Substitutions in a minibinder against an Enhygromyxa salina polyketide cyclase

The target was the polyketide cyclase / dehydrase and lipid transport protein of Enhygromyxa salina, or possibly one domain of it.

Target sequence: MAKVFSTRVDIAASAERVWKILADLEGYSAWNPFTPRIETTFVVGDPIVLHVSFDGAKPRRQVEILRSWAPGEQLCWGMTIGPAWLFRAERVQRVEVLGDQRCRYVSEDAFAGALSPVVELLYGGKVQRGFDALGAALKRRAESGAAQRTIAR

Starting minibinder sequence: MSEKEKKIKEEATKAFKELVEEAKKLEEEEREDYALEEIAKIVLRLAKKYGKEFLKVVKEASKALQ

The two are predicted to dock like this:
Amino acid sequence: MAKVFSTRVDIAASAERVWKILADLEGYSAWNPFTPRIETTFVVGDPIVLHVSFDGAKPRRQVEILRSWAPGEQLCWGMTIGPAWLFRAERVQRVEVLGDQRCRYVSEDAFAGALSPVVELLYGGKVQRGFDALGAALKRRAESGAAQRTIAR
Amino acid sequence: MSEKEKKIKEEATKAFKELVEEAKKLEEEEREDYALEEIAKIVLRLAKKYGKEFLKVVKEASKALQ
């Protein structure tokens, strides 16, 4: 049975603003406490290299496969270890529109397979805290510039 | 639960605690990446040694300890 780690954060900014922040990988080191660096070719099916920091620790590499890079709709990547029955993970990020200057960032990561209870035990709390920290940081970044920029335009 | 099943569960629980300690050691090493594949190999070896009861212990422990 799959386990889903998730965070949902209401953001007082447009979904477009949030997507621009999410798509700007070079800016991640300035705000993203969970994955301060991500390397990708943006080609679905290619490796995507995540530099993951748990609880502020030195980031370490986690290589996955890019499954979707569609700002405005979703970002998705995942991994397998061995055959599909052993371990699978899929991370999906999306933004729900709640109004002109209101949206909800949603991040979900589903673990499945025989190894998933071990991965959940060893990393699940760290993953959940990382998602929450990322969501809060994204909210702060989107709200600090979006309202003033929108007004000034 | 039979006495045999109780004994196997106790041994599998001890093996699970050893797995957690070994995983911590792997993650404490100076590494460029996470040791997930190495942990998977350990899990598979323990599952071969203690049978499906080990995997049940892991699942129960994951629920209870989170």

All structures and binding effects described here were predicted by a model, and none was measured in an experiment.

Gln66→Phe, at the binder's C-terminus, left predicted binding about the same. Both side chains only grazed target Glu120, so the added ring apparently found no surface to bury itself against. The starting design remained the parent sequence.

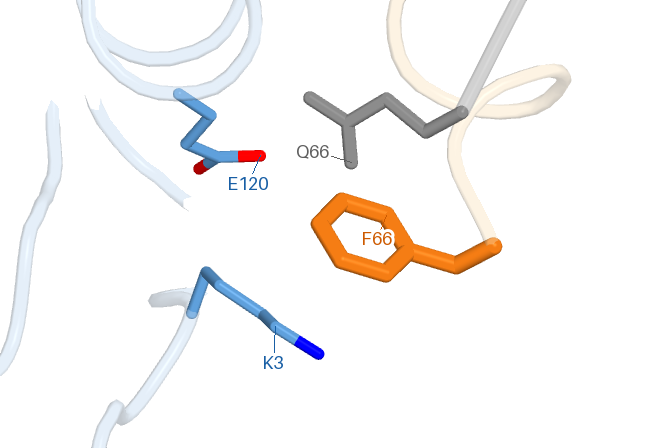
Gln66→Phe, with the old side chain in gray, the new one in orange, and target Lys3 and Glu120 in blue. The close-ups each come from a single predicted structure, whose polar contacts are dashed; the text follows the consensus of the predictions, so the two can differ.

Lys59→Asp, in the binder's third helix, made no appreciable difference to predicted binding and was not kept. The lysine had lightly touched target Pro117, and the aspartate had no consistent partner, suggesting that charge mattered little here.

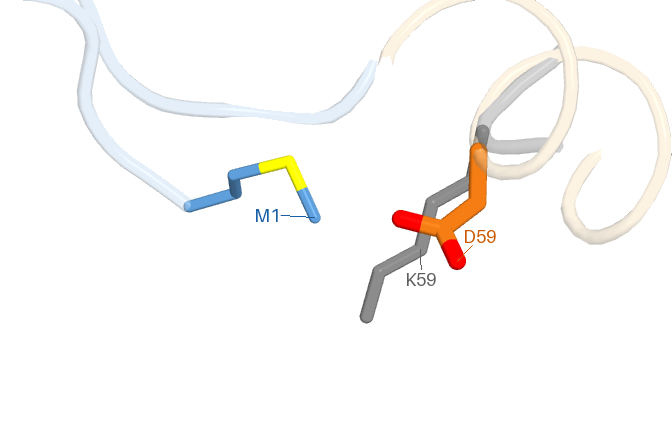
Lys59→Asp, shown with target Met1.

With Leu36→Ala, in the second helix, predicted binding was much weaker. The leucine had rested against target Met79, Ile81 and Val119, whereas the mutant could not be placed reliably on the target. A lone methyl group was probably too small to fill this hydrophobic patch, and the leucine stayed.

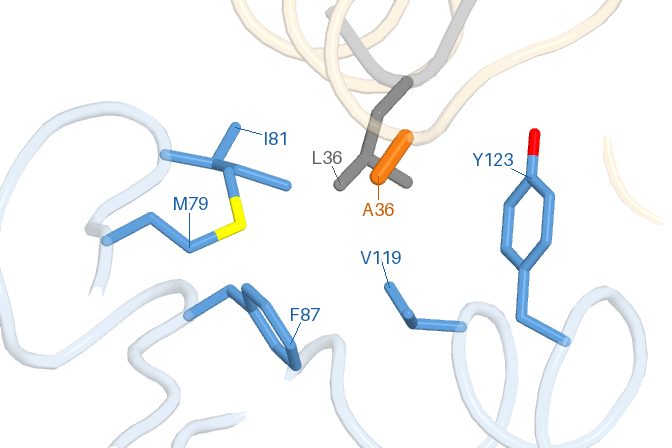
Leu36→Ala, shown with target Met79, Ile81, Phe87, Val119 and Tyr123.

Ile39→Phe, also in the second helix, gave weaker predicted binding and was discarded. The isoleucine had made only glancing contact with target Val118 and Leu122, yet the mutant's binding mode was uncertain. The site may have had too little room for a rigid ring.

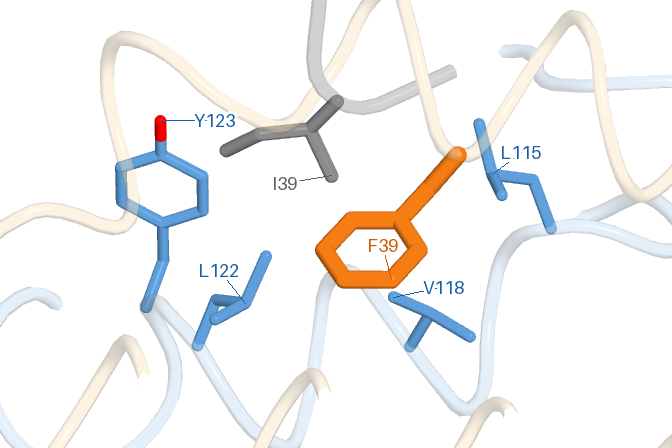
Ile39→Phe, shown with target Leu115, Val118, Leu122 and Tyr123.

Glu32→Gln, in the loop between the first two helices, made predicted binding weaker. The residue kept its backbone hydrogen bond to the backbone of target Arg61, but neighboring hydrogen bonds disappeared: from the backbone of binder Glu29 to target Arg60, and from binder Tyr34 to the backbone of target Val52. Removing a negative charge near these arginines may have shifted the loop. The glutamate was retained.

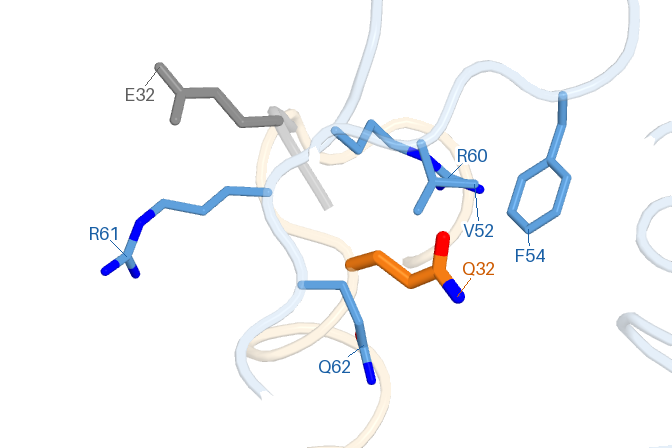
Glu32→Gln, shown with target Val52, Phe54, Arg60, Arg61 and Gln62.

For Glu29→Asp, in the same loop, predicted binding was essentially unchanged. Both residues bonded to target Arg60 through their backbone, which plausibly explained why a shorter side chain of the same charge was tolerated. The parent sequence stood.

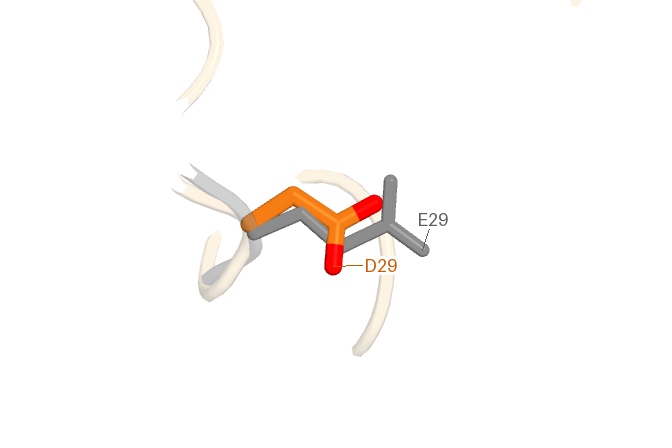
Glu29→Asp, with no target residue near enough to be drawn.

Ile39→Arg, in the second helix, led to much weaker predicted binding and was rejected. The isoleucine's slight contacts with target Val118 and Leu122 gave way to a complex with no dependable arrangement. Like phenylalanine, arginine may have been too large, and placing a charge beside nonpolar residues could account for its greater cost.

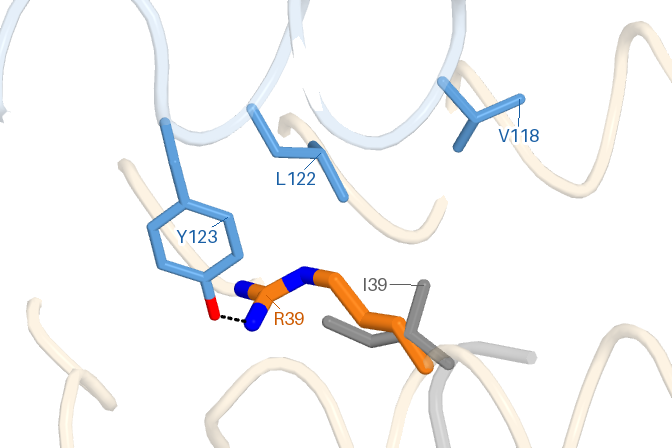
Ile39→Arg, shown with target Val118, Leu122 and Tyr123.

The third-helix mutant Lys59→Phe roughly matched the parent sequence in predicted binding and did not replace it. The lysine's marginal contact with target Pro117 was lost, and the ring made no lasting contact of its own. Tolerance of both an acid and an aromatic suggested a position outside the working interface.

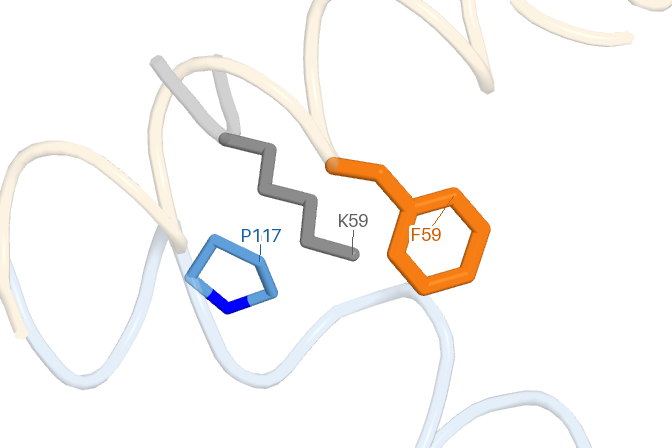
Lys59→Phe, shown with target Pro117.

After Ala40→Arg, in the second helix, predicted binding was weaker. The alanine had sat just within reach of target Ile81 and Leu115, and the model could not settle on a placement for the mutant. A long, charged side chain probably fitted poorly between those hydrophobic residues. The alanine was kept.

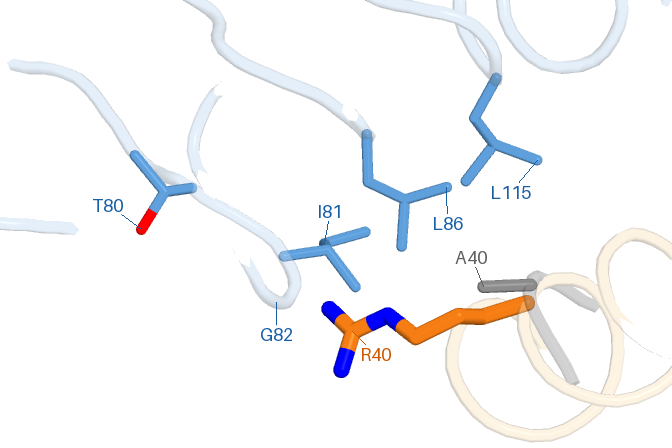
Ala40→Arg, shown with target Thr80, Ile81, Gly82, Leu86 and Leu115.

Tyr34→Thr, in the loop before the second helix, had little effect on predicted binding and was not adopted. The tyrosine had lain against target Phe54, Arg60 and Tyr123 and hydrogen-bonded to the backbone of target Val52. Threonine gave up those contacts but kept the backbone pairing with target Arg61 and formed a hydrogen bond to target Gln62, while binder Arg31 came to rest against target Arg60. These gains may have offset the missing ring.

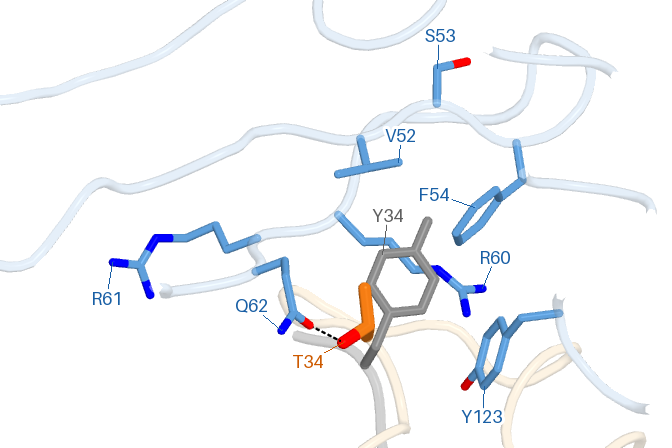
Tyr34→Thr, shown with target Val52, Phe54, Arg60, Arg61, Gln62 and Tyr123.

Arg31→Ser, in that loop, resulted in weaker predicted binding and was dropped. The arginine had only brushed target Arg60, and the mutant's position on the target was poorly defined. So slight a contact between like charges did not explain the loss.

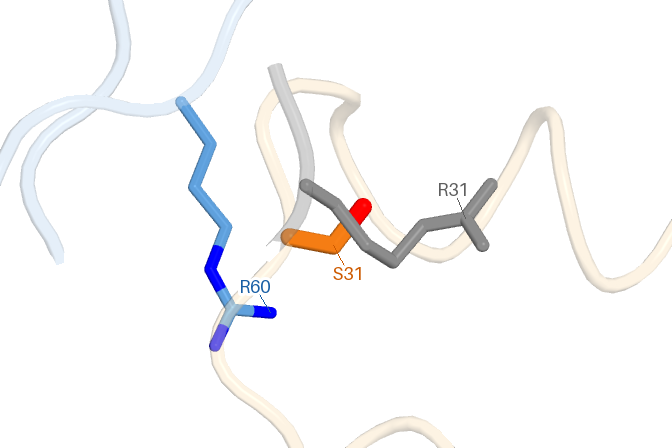
Arg31→Ser, shown with target Arg60.

With Val43→Phe, in the second helix, predicted binding was much stronger. Valine had reached only target Leu115, whereas phenylalanine also pressed against target Leu86, Ala114 and Val118. The broad ring probably covered a hydrophobic patch that the short side chain had left partly open. This mutant became the parent sequence.

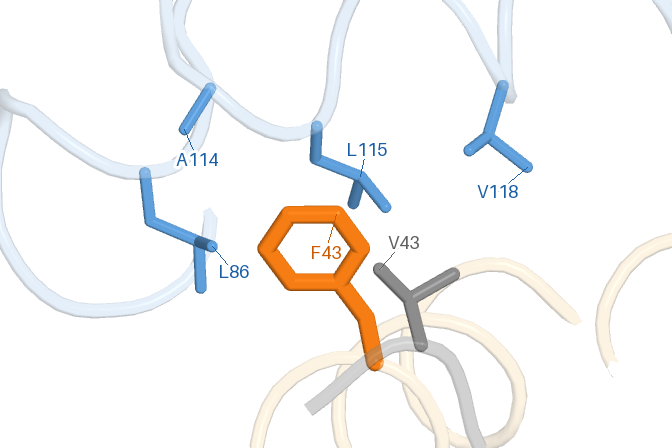
Val43→Phe, shown with target Leu86, Ala114, Leu115 and Val118.

Tyr34→Phe, in the loop of the new parent sequence, left predicted binding about level. Without the hydroxyl, the hydrogen bond to the backbone of target Val52 was gone, but the ring still met target Phe54, Arg60 and Tyr123 and now also lay against target Val52, Arg61 and Gln62. Binder Asp33 gained a backbone hydrogen bond to target Arg60, while binder Glu27 and Glu29 lost theirs. The loop appeared to have made an even trade, and the tyrosine stayed.

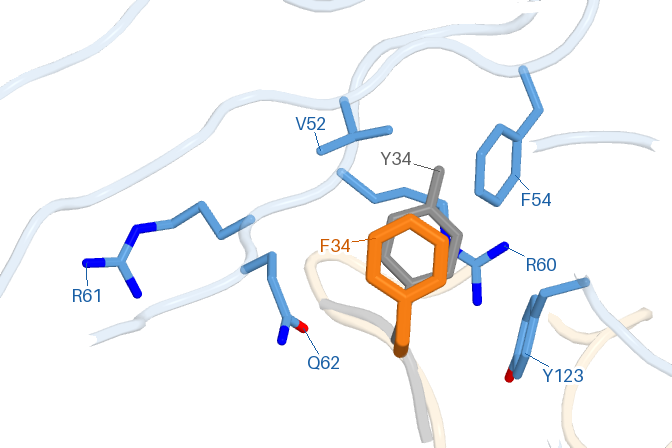
Tyr34→Phe, shown with target Val52, Phe54, Arg60, Arg61, Gln62 and Tyr123.

Phe43→Met, in the second helix, made predicted binding much weaker. Methionine still touched target Leu86, Ala114 and Leu115 but, like valine, did not pack against target Val118. Hydrophobicity alone thus seemed insufficient, and the ring's breadth and rigidity probably mattered too. The phenylalanine was retained.

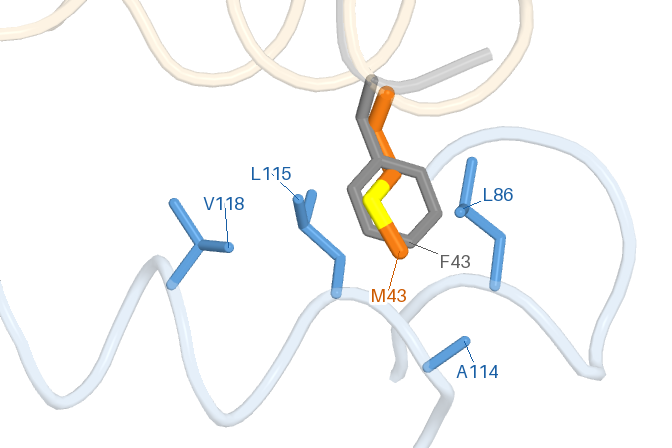
Phe43→Met, shown with target Leu86, Ala114, Leu115 and Val118.

For the loop substitution Asp33→Gly, predicted binding hardly moved. The aspartate had leaned on target Arg61, whereas glycine only skimmed it and target Arg60. Binder Glu32 took up the packing against that Arg61 and formed a salt bridge with it, which may have compensated. The substitution was not carried forward.

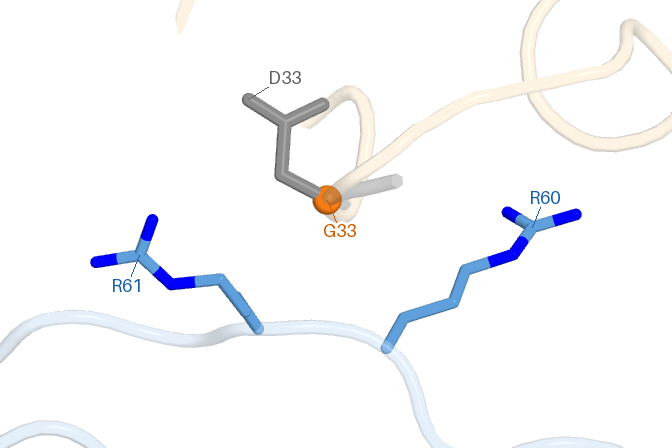
Asp33→Gly, shown with target Arg60 and Arg61.

Lys17→Phe, in the first helix, gave stronger predicted binding and was kept. Neither residue was in sustained contact with the target, so the contacts did not explain the gain. An effect on the binder's own helix packing was possible but not established.

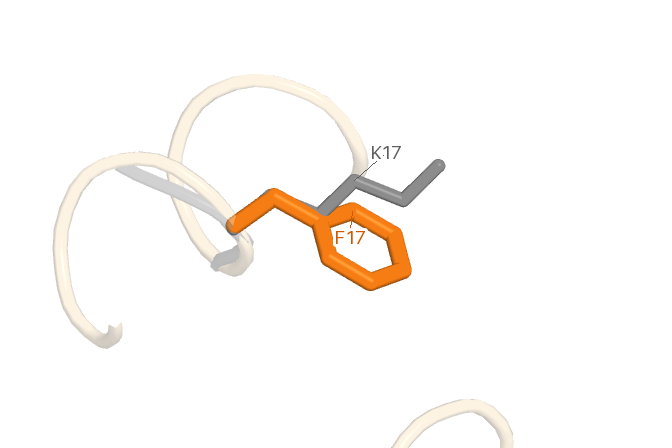
Lys17→Phe, with no target residue near enough to be drawn.

The best design overall was Lys17→Phe/Val43→Phe. Its interface was modelled with confidence, and its predicted binding was much stronger than that of the starting design.

Final sequence: MSEKEKKIKEEATKAFFELVEEAKKLEEEEREDYALEEIAKIFLRLAKKYGKEFLKVVKEASKALQ

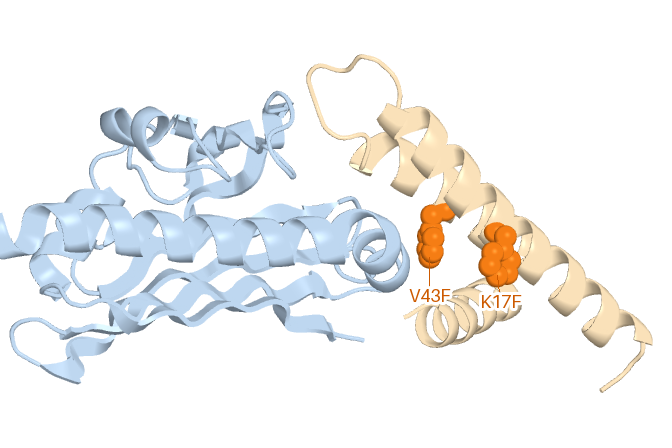
The final complex, with the target in pale blue, the binder in pale orange, and the side chains from Lys17→Phe/Val43→Phe as orange spheres.

Above all, the predictions favored a well-fitted hydrophobic face on the binder's second helix. They called for leucine at position 36, against target Met79, Ile81, Val119 and Tyr123, and phenylalanine at 43, across target Leu86, Ala114, Leu115 and Val118. Between these anchors they preferred the more compact Ile39 and Ala40 to the larger replacements tried. Away from the interface, they favored phenylalanine over lysine at 17.

Other contacts in the final model were never tested by substitution. Binder Leu44 met target Trp85 and Leu86, while binder Leu19, Val20, Ala23, Val58, Ser62 and Leu65 together covered target Pro117, Val118, Leu121 and Leu122. Binder Glu27 formed a salt bridge with target Arg60 and a hydrogen bond with target Tyr123.

Beside target Arg60 and Arg61, the favored designs presented a loop that made backbone hydrogen bonds and retained binder Arg31 and Glu32. Binder positions 29, 33, 34, 59 and 66 accepted the substitutions tried without benefit. The predictions argued against alanine at 36, bulky or positively charged side chains at 39 and 40, valine or methionine at 43, serine at 31, and neutralizing the acid at 32.